# Substitutions in a minibinder against a Paenibacillus rhamnosidase-domain protein

The target was an alpha-L-rhamnosidase C-terminal domain-containing protein from an unclassified Paenibacillus.

Target sequence: MNSFNHYAYGAIGEWLYRYVAGIRSDEHQPGFHVVHIEPQPGPGLDWVEASMETMYGQVTSSWHRLADNEMEIRVHFPANTKGTVRLPGAGTQIVLEHGEPLDQVSEVQGIRSIKNDVQITLGSGSYQFTYKYSTTKKERNVQEPTLTESV

Starting binder: NDEEDLKELKKAMKKFKFLQEKFKEKNPGEGHFPFHLKFHLSDDDDFDEKDYEKFDEKEFKPMEELFKKFYSQ

The two are predicted to dock like this:
């Protein structure tokens, strides 16, 4: 592997890691004590699985496009960490955590809508979120909200 | 256009996957990267290893622009 291939491998890896899987440390408390996970399921990918070793342990973020436009997002916050997970396209969807509605999950400390997404504040632990992912509906509403209804 | 840009992005991702596998074969205990990464491309049954053995520098520079396009907005 020549030096350019090594550079390219690192650059693409960082893109997948920091943006597609979305593992980021908090800007005000750096060092991964507070972790923000903001996956960006881009076109062309069926799933991504990423983990990072931190001084607190392993932080994990994965997402999978499942059948029937379902999105599965799994995260792990190591002991003595906390943070948020931003679920893309979940803004009007029923979100389940290990099959339970969010309002029945005691580890959920907050739920906030951000545009078409839902941000969930969590303590340490492993979480599995599922919801209907509406990329087709989102594109139709964003690109043609007036064309569909005002024509 | 965006459709052509997506094709180029998927090409770059296929090259990365190939290089990742070759890097692991050559260096099984190398590089303590503090992260692990796996992924699956949605449409990759046309993969030809000869086309993806290494990045051409001319191909990679447009990829950086594609990266910025998808993540700067």
């Amino acid at each position: 592997m020549n030096s350019f291939n090594h550079y390219a491998y690192g650059a693409i890896g960082e893109w997948l890691y920091r943006y597609v899987a979305g593992i980021r440390s908090d800007e005000h408390q750096p060092g991964f004590h507070v972790v923000h996970i903001e996956p960006q399921p881009g076109p062309g990918l069926d799933w991504v699985e990423a983990s990072m070793e931190t001084m607190y342990g392993q932080v994990t973020s994965s997402w999978h496009r499942l059948a029937d436009n379902e999105m599965e997002i799994r995260v792990h916050f190591p002991a003595n960490t906390k943070g948020t997970v931003r679920l893309p396209g979940a803004g009007t969807q029923i979100v389940l955590e290990h099959g339970e509605p969010l309002d029945q999950v005691s580890e959920v400390q907050g739920i906030r809508s951000i545009k078409n997404d839902v941000q969930i504040t969590l303590g340490s632990g492993s979480y599995q979120f599922t919801y209907k992912y509406s990329t087709t509906k989102k594109e139709r509403n964003v690109q043609e909200p007036t064309l569909t209804e005002s024509v | 256009n965006d459709e052509e840009d997506l094709k180029e992005l998927k090409k770059a991702m296929k090259k990365f996957k190939f290089l990742q596998e070759k890097f692991k074969e050559k260096n099984p205990g190398e590089g303590h990267f503090p992260f692990h990464l796996k992924f699956h491309l949605s449409d990759d049954d046309d993969f030809d290893e000869k086309d993806y053995e290494k990045f051409d520098e001319k191909e990679f520079k447009p990829m950086e622009e594609l990266f910025k396009k998808f993540y700067s907005q």

All structures and binding effects described here were computed, not measured.

## Trial 1

The binder received A12S and F67Y. In its first helix, A12 had no lasting target contact, while F67, in the second, lay against target W15. Predicted affinity stayed about level, and neither substitution was kept. The pose shifted, and Y67 hydrogen-bonded to the backbone of target Q40 and G42. Lost contacts with target M1, A8 and G13 may have offset this.

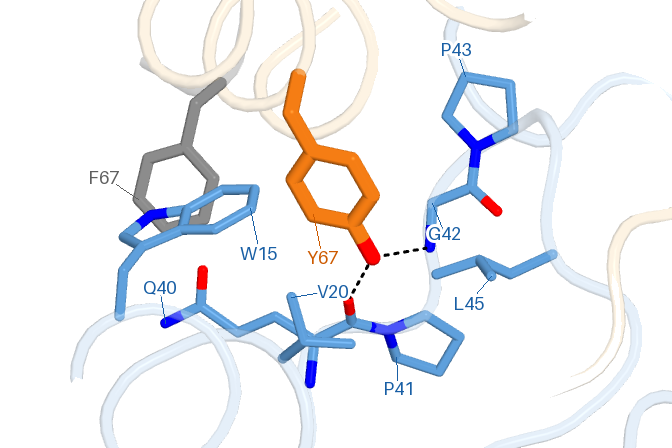
F67Y near target W15, Q40 and G42, with the old binder laid onto the new pose (old side chain gray, new orange, target residues blue). Dashes in these pictures mark polar contacts in a single prediction; the text follows the consensus of the predictions, so the two can differ.

## Trial 2

Q20Y and F33R changed a first-helix residue resting on target Y9 and a loop residue grazing it. The variant ranked about the same and was set aside. Y20 only brushed the target tyrosine and R33 found no stable partner, so neither appeared to add a useful contact.

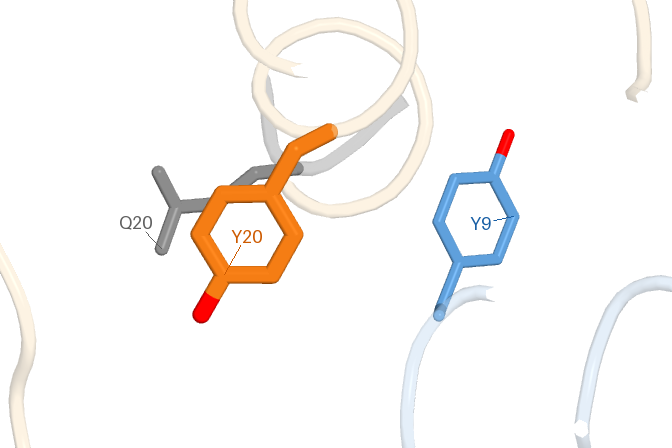
Q20Y beside target Y9.

## Trial 3

Next came P34N and E64M. Binder loop residue P34 shared a backbone hydrogen bond with target E53, and E64, in the second helix, made no persistent contact. The pair was predicted to be harmless but brought no gain and was dropped. N34 kept the backbone bond, which evidently did not require proline, and M64 just reached target I12.

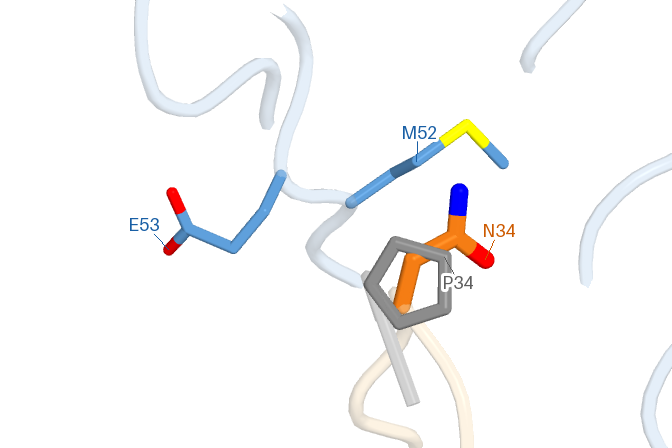
P34N beside target M52 and E53.

## Trial 4

This trial combined F16L, L19F and Y71H. In the binder's first helix, F16 touched target Y9, I12, G13 and L16, and L19 touched target M1 and N5. Second-helix Y71 met target Y19, V20 and Q40. The variant ranked worse and was discarded, with no reliable binding pose. Shrinking two aromatic side chains may have removed useful packing, but their effects could not be separated from that of L19F.

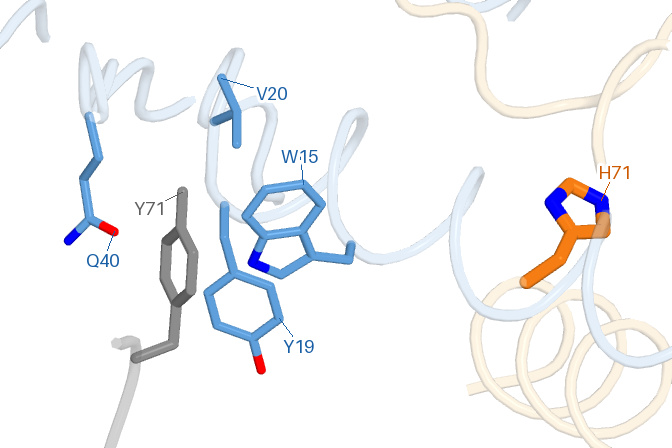
Y71H near target Y19, V20 and Q40, with the variant laid onto the earlier design's pose.

## Trial 5

The substitutions were M13H, L41P and F55M. Binder M13, in the first helix, contacted target L16 and L45, and loop residue L41 also met target L45. In the same loop, F55 covered target F4, A8 and I12. Predicted affinity fell, and the starting design stayed. The model could not place the variant with confidence. A polar histidine among leucines was one plausible cost, though the proline or the lost ring could also have mattered.

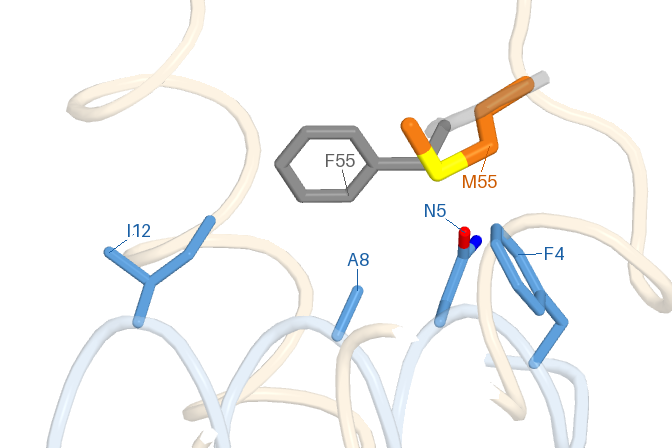
F55M near target F4, A8 and I12, with the variant laid onto the earlier design's pose.

## Trial 6

Q20I, K38I and H40M were applied together. Binder Q20 rested on target Y9. K38 and H40, on the binder's strand, lay against target W47 and paired through their backbones with the target's strand, and H40 also hydrogen-bonded to the side chain of target D46. The result was inferior by the score and was not retained. Its pose was uncertain, leaving open whether nonpolar side chains suited these sites poorly.

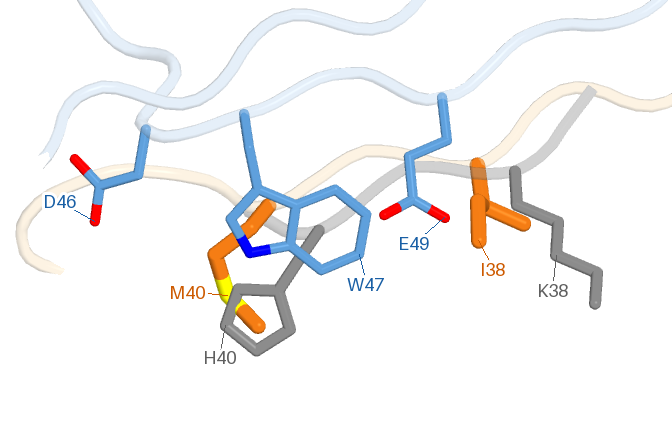
H40M and K38I near target D46, W47 and E49.

## Trial 7

The binder received F16Y and H36E. F16 sat against the target helix at Y9, I12, G13 and L16, while strand residue H36 paired with the backbone of target S51. The modelled interaction was essentially unchanged, so neither was adopted. Y16 packed as phenylalanine had, and E36 kept the pairing. An added hydrogen bond from its backbone to target Y17 brought no evident benefit.

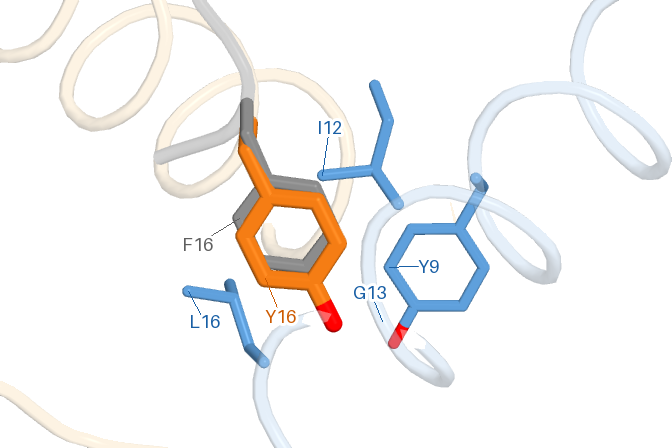
F16Y among target Y9, I12, G13 and L16.

## Trial 8

F16Y was now combined with H40K and F67L. Binder F16 lay along the target helix, H40 contacted target D46 and W47, and F67 touched target W15. Predicted affinity rose, making this the best design so far, with all three carried forward. The Y16 hydroxyl now hydrogen-bonded to the backbone of target Y9 and G13. K40 kept the strand pairing but lost the side-chain bond to target D46, and L67 still met the tryptophan. The tyrosine's bonds may have helped, although F16Y had brought no gain in trial 7's combination.

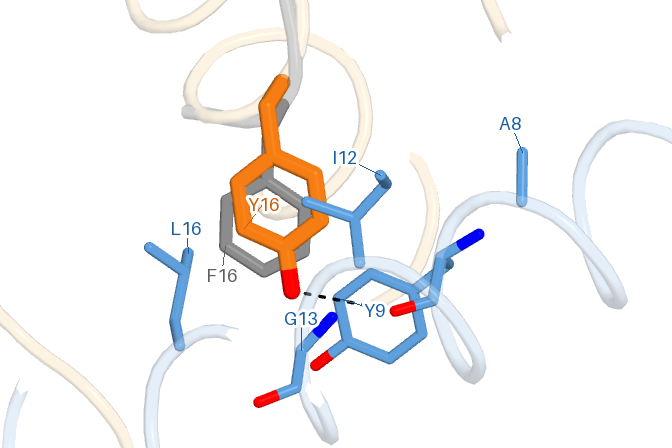
F16Y with target A8, Y9, I12, G13 and L16.

## Trial 9

This trial introduced L37V, S42P and D56T. Binder strand residue L37 touched target L16 and A50. In the following loop, S42 hydrogen-bonded to target G44, L45 and D46, and D56 skimmed target F4. The modelled interaction got stronger, and all three entered the best design so far. V37 contacted target L16 and Y17, P42 rested on target D46 without the serine's bonds, and T56 remained marginal. Valine favors strands and proline restricts loops, so a better-organized backbone may have contributed.

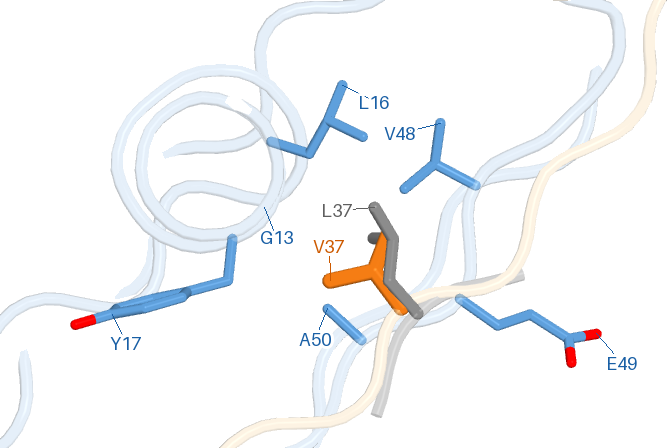
L37V near target L16, Y17 and A50.

## Trial 10

P34V, P42L and F70W replaced two loop prolines and a second-helix phenylalanine. Binder P34 contacted target M52 and E53, P42 met target D46, and F70 lay on target P43. The variant ranked far worse and was dropped. No dependable pose emerged. Since positions 34 and 42 had each worked without proline before, the particular replacements, including the bulky tryptophan, were a likelier cause than proline loss alone.

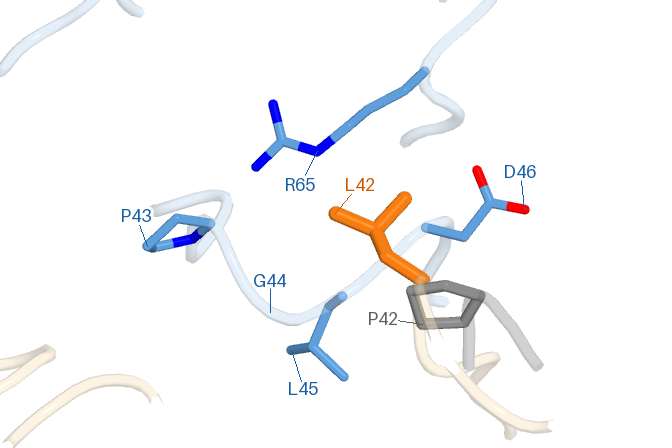
P42L near target P43, G44, L45 and D46.

## Trial 11

M13H was paired with F60L. Binder M13 touched target L16, and F60, in the second helix, spanned target F4, Y7, A8, A11 and I12. Predicted affinity fell sharply, no trustworthy pose was found, and the pair was discarded. Leucine probably could not cover this broad hydrophobic patch as a ring did. However, M13H had also been present in the loss in trial 5, so either could have been responsible.

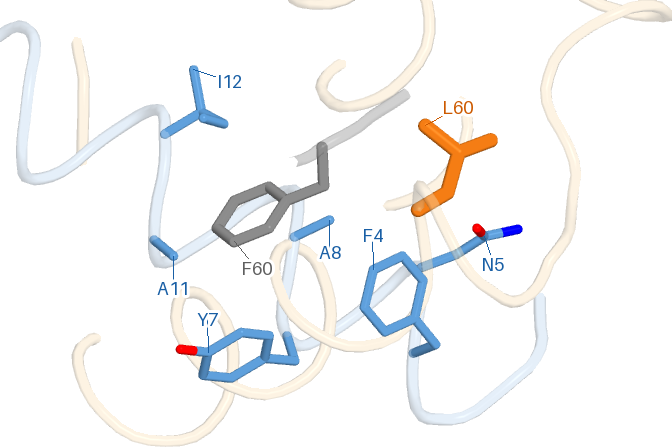
F60L near target F4, Y7, A8, A11 and I12, with the variant laid onto the earlier design's pose.

## Trial 12

The substitutions were F23Y and F70R. Binder F23, in the first helix, contacted target M1, H6 and Y9, while F70 lay on target P43. Together they were predicted to be harmful and were not kept. Y23 retained only target Y9, and R70 met target W15 instead of the proline. Both more polar replacements gave up packing, which may explain the decline.

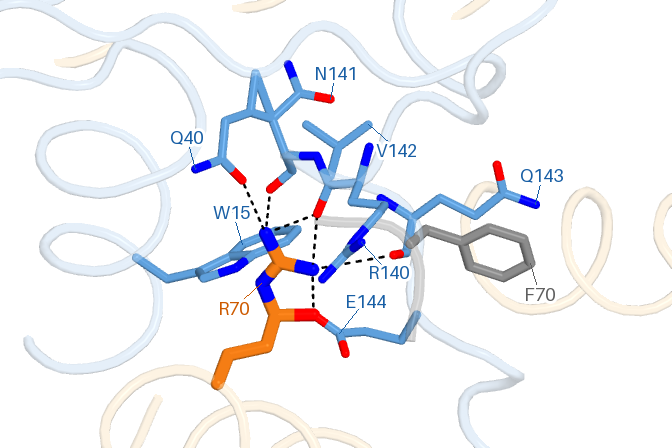
F70R with target W15, Q40 and R140 to E144, with the old binder laid onto the new pose.

## Trial 13

This trial combined F35R, K40I and F55Y. On the binder's strand, F35 lay over target G10, G13 and Y17, and K40 met target D46 and W47. Loop residue F55 touched target A8. The variant was far inferior by the score and was abandoned, its placement unresolved. Glycines leave a flat helix surface that suits an aromatic ring, so a charged arginine there was a plausible, though unisolated, cause.

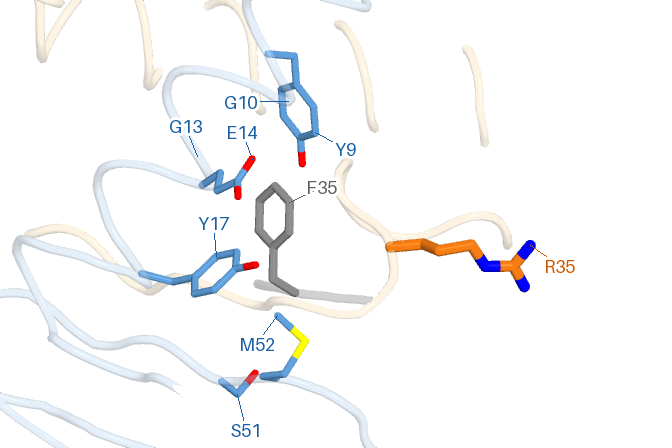
F35R near target G10, G13 and Y17, with the variant laid onto the earlier design's pose.

## Trial 14

The binder received L41V and E64M. L41 touched target L45, while E64 had no regular partner. The pair was predicted to be helpful, and both joined the best design so far. V41 only skimmed the target loop, but its neighbor P42 gained contact with target L45. M64 settled against target I12 and W15, a surface suited to a flexible nonpolar chain. E64M had given no gain alongside P34N in trial 3, so any benefit probably depended on context.

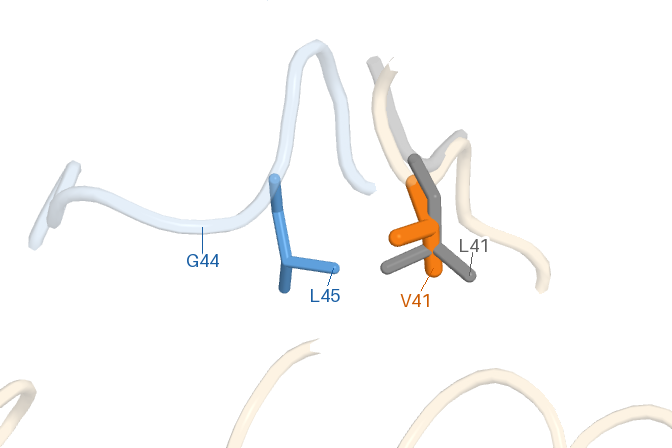
L41V beside target G44 and L45.

## Trial 15

Next were V37I, K40H and Q73N. Binder V37 contacted target L16 and Y17, K40 met target D46 and W47, and the terminal Q73 touched target Q40. Predicted affinity barely moved, and none was adopted. I37 additionally reached target A50, H40 restored the side-chain bond to target D46, and N73 largely withdrew. Both strand positions appeared to allow some variety.

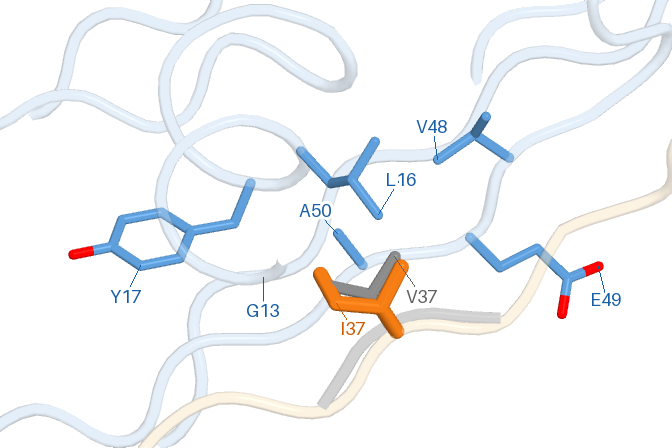
V37I near target L16, Y17 and A50.

## Trial 16

M13L and Q20L altered the binder's first helix, where M13 touched target L16 and L45 and Q20 touched target Y9. The variant ranked level with the best design so far and did not replace it. L13 kept only target L45, and L20 still met the tyrosine. Compared with the histidine variants, this suggested that position 13 tolerated a nonpolar exchange more readily.

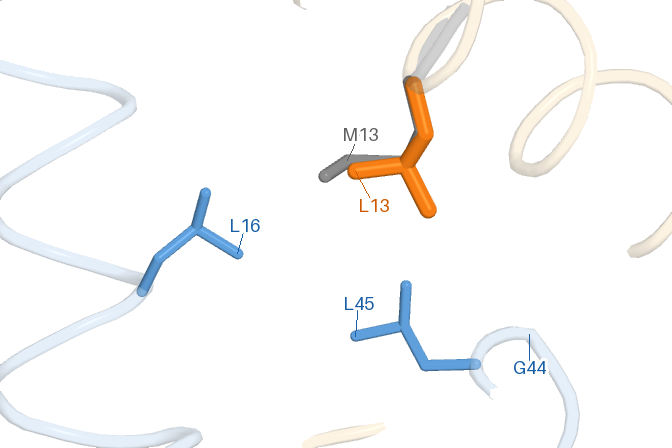
M13L near target L16, G44 and L45.

## Trial 17

The substitutions were L19F and K54G. Binder L19 contacted target M1, N5, A8 and Y9, and loop residue K54 grazed target N5. The variant was superior by the score and became the best design so far, carrying both. F19 lay against target N5, A8 and Y9, while G54 made no sustained contact and binder Y16 lost some of its own. The ring may have fitted the target helix better, or glycine may have relaxed the loop. The gain also suggested that L19F was not the main liability in trial 4.

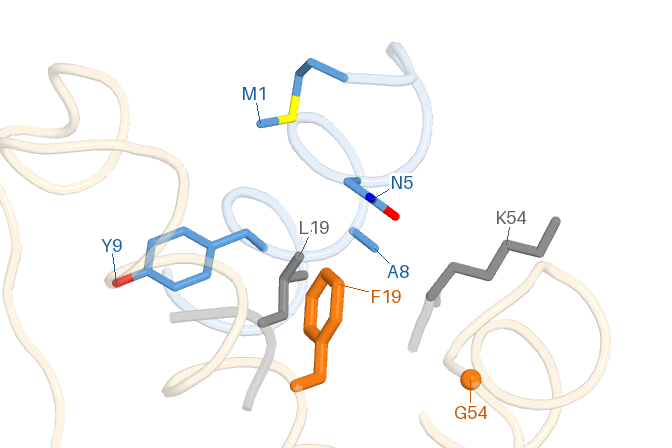
L19F and K54G near target M1, N5, A8 and Y9.

## Trial 18

Y16F, V41I and F55N were made together. Binder Y16 hydrogen-bonded to the backbone of target Y9 and touched target I12, V41 skimmed target G44 to D46, and F55 covered target A8 and I12. The modelled interaction got weaker, and all three were dropped. F16 kept the packing but lacked the hydrogen bond, I41 remained peripheral, and N55 lost steady contact. Either loss could have contributed.

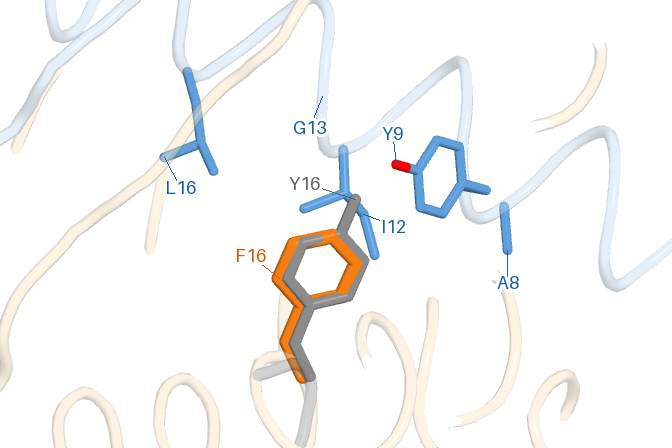
Y16F near target Y9, I12 and G13.

## What the predictions favored

The best design overall came from trial 17. It ranked far better than the start, had a confidently predicted interface, and carried F16Y, L19F, L37V, H40K, L41V, S42P, K54G, D56T, E64M and F67L.

Final binder: NDEEDLKELKKAMKKYKFFQEKFKEKNPGEGHFPFHVKFKVPDDDDFDEKDYEGFTEKEFKPMMELLKKFYSQ

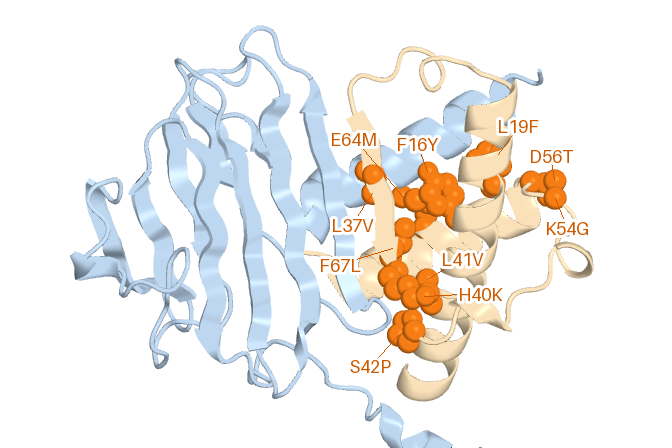
The final complex, with the target pale blue, the binder pale orange and side chains that differ from the start as orange spheres.

The predictions favored broad hydrophobic coverage of the target's N-terminal helical surface. Binder F19, F23, F33 and F35 gathered around target Y9, with Y16 adding a hydrogen bond to its backbone. Binder F55 and F60 covered target A8 and I12, while the aliphatic M64 and L67 lay against target W15.

They also favored a binder strand whose backbone, from positions 34 to 40, paired with target D46 to E53. Nonpolar V37 and F39 faced target L16, as did M13 from the first helix, and lysine or histidine suited position 40 beside target D46 and W47. Binder P42, F70 and Y71 engaged the target loop from Q40 to D46.

Because substitutions always came in groups, the cautions apply to combinations. The predictions disfavored those that shrank the rings at binder positions 16, 55, 60 or 71, put histidine at 13 or arginine at 35 or 70, or made position 40 nonpolar.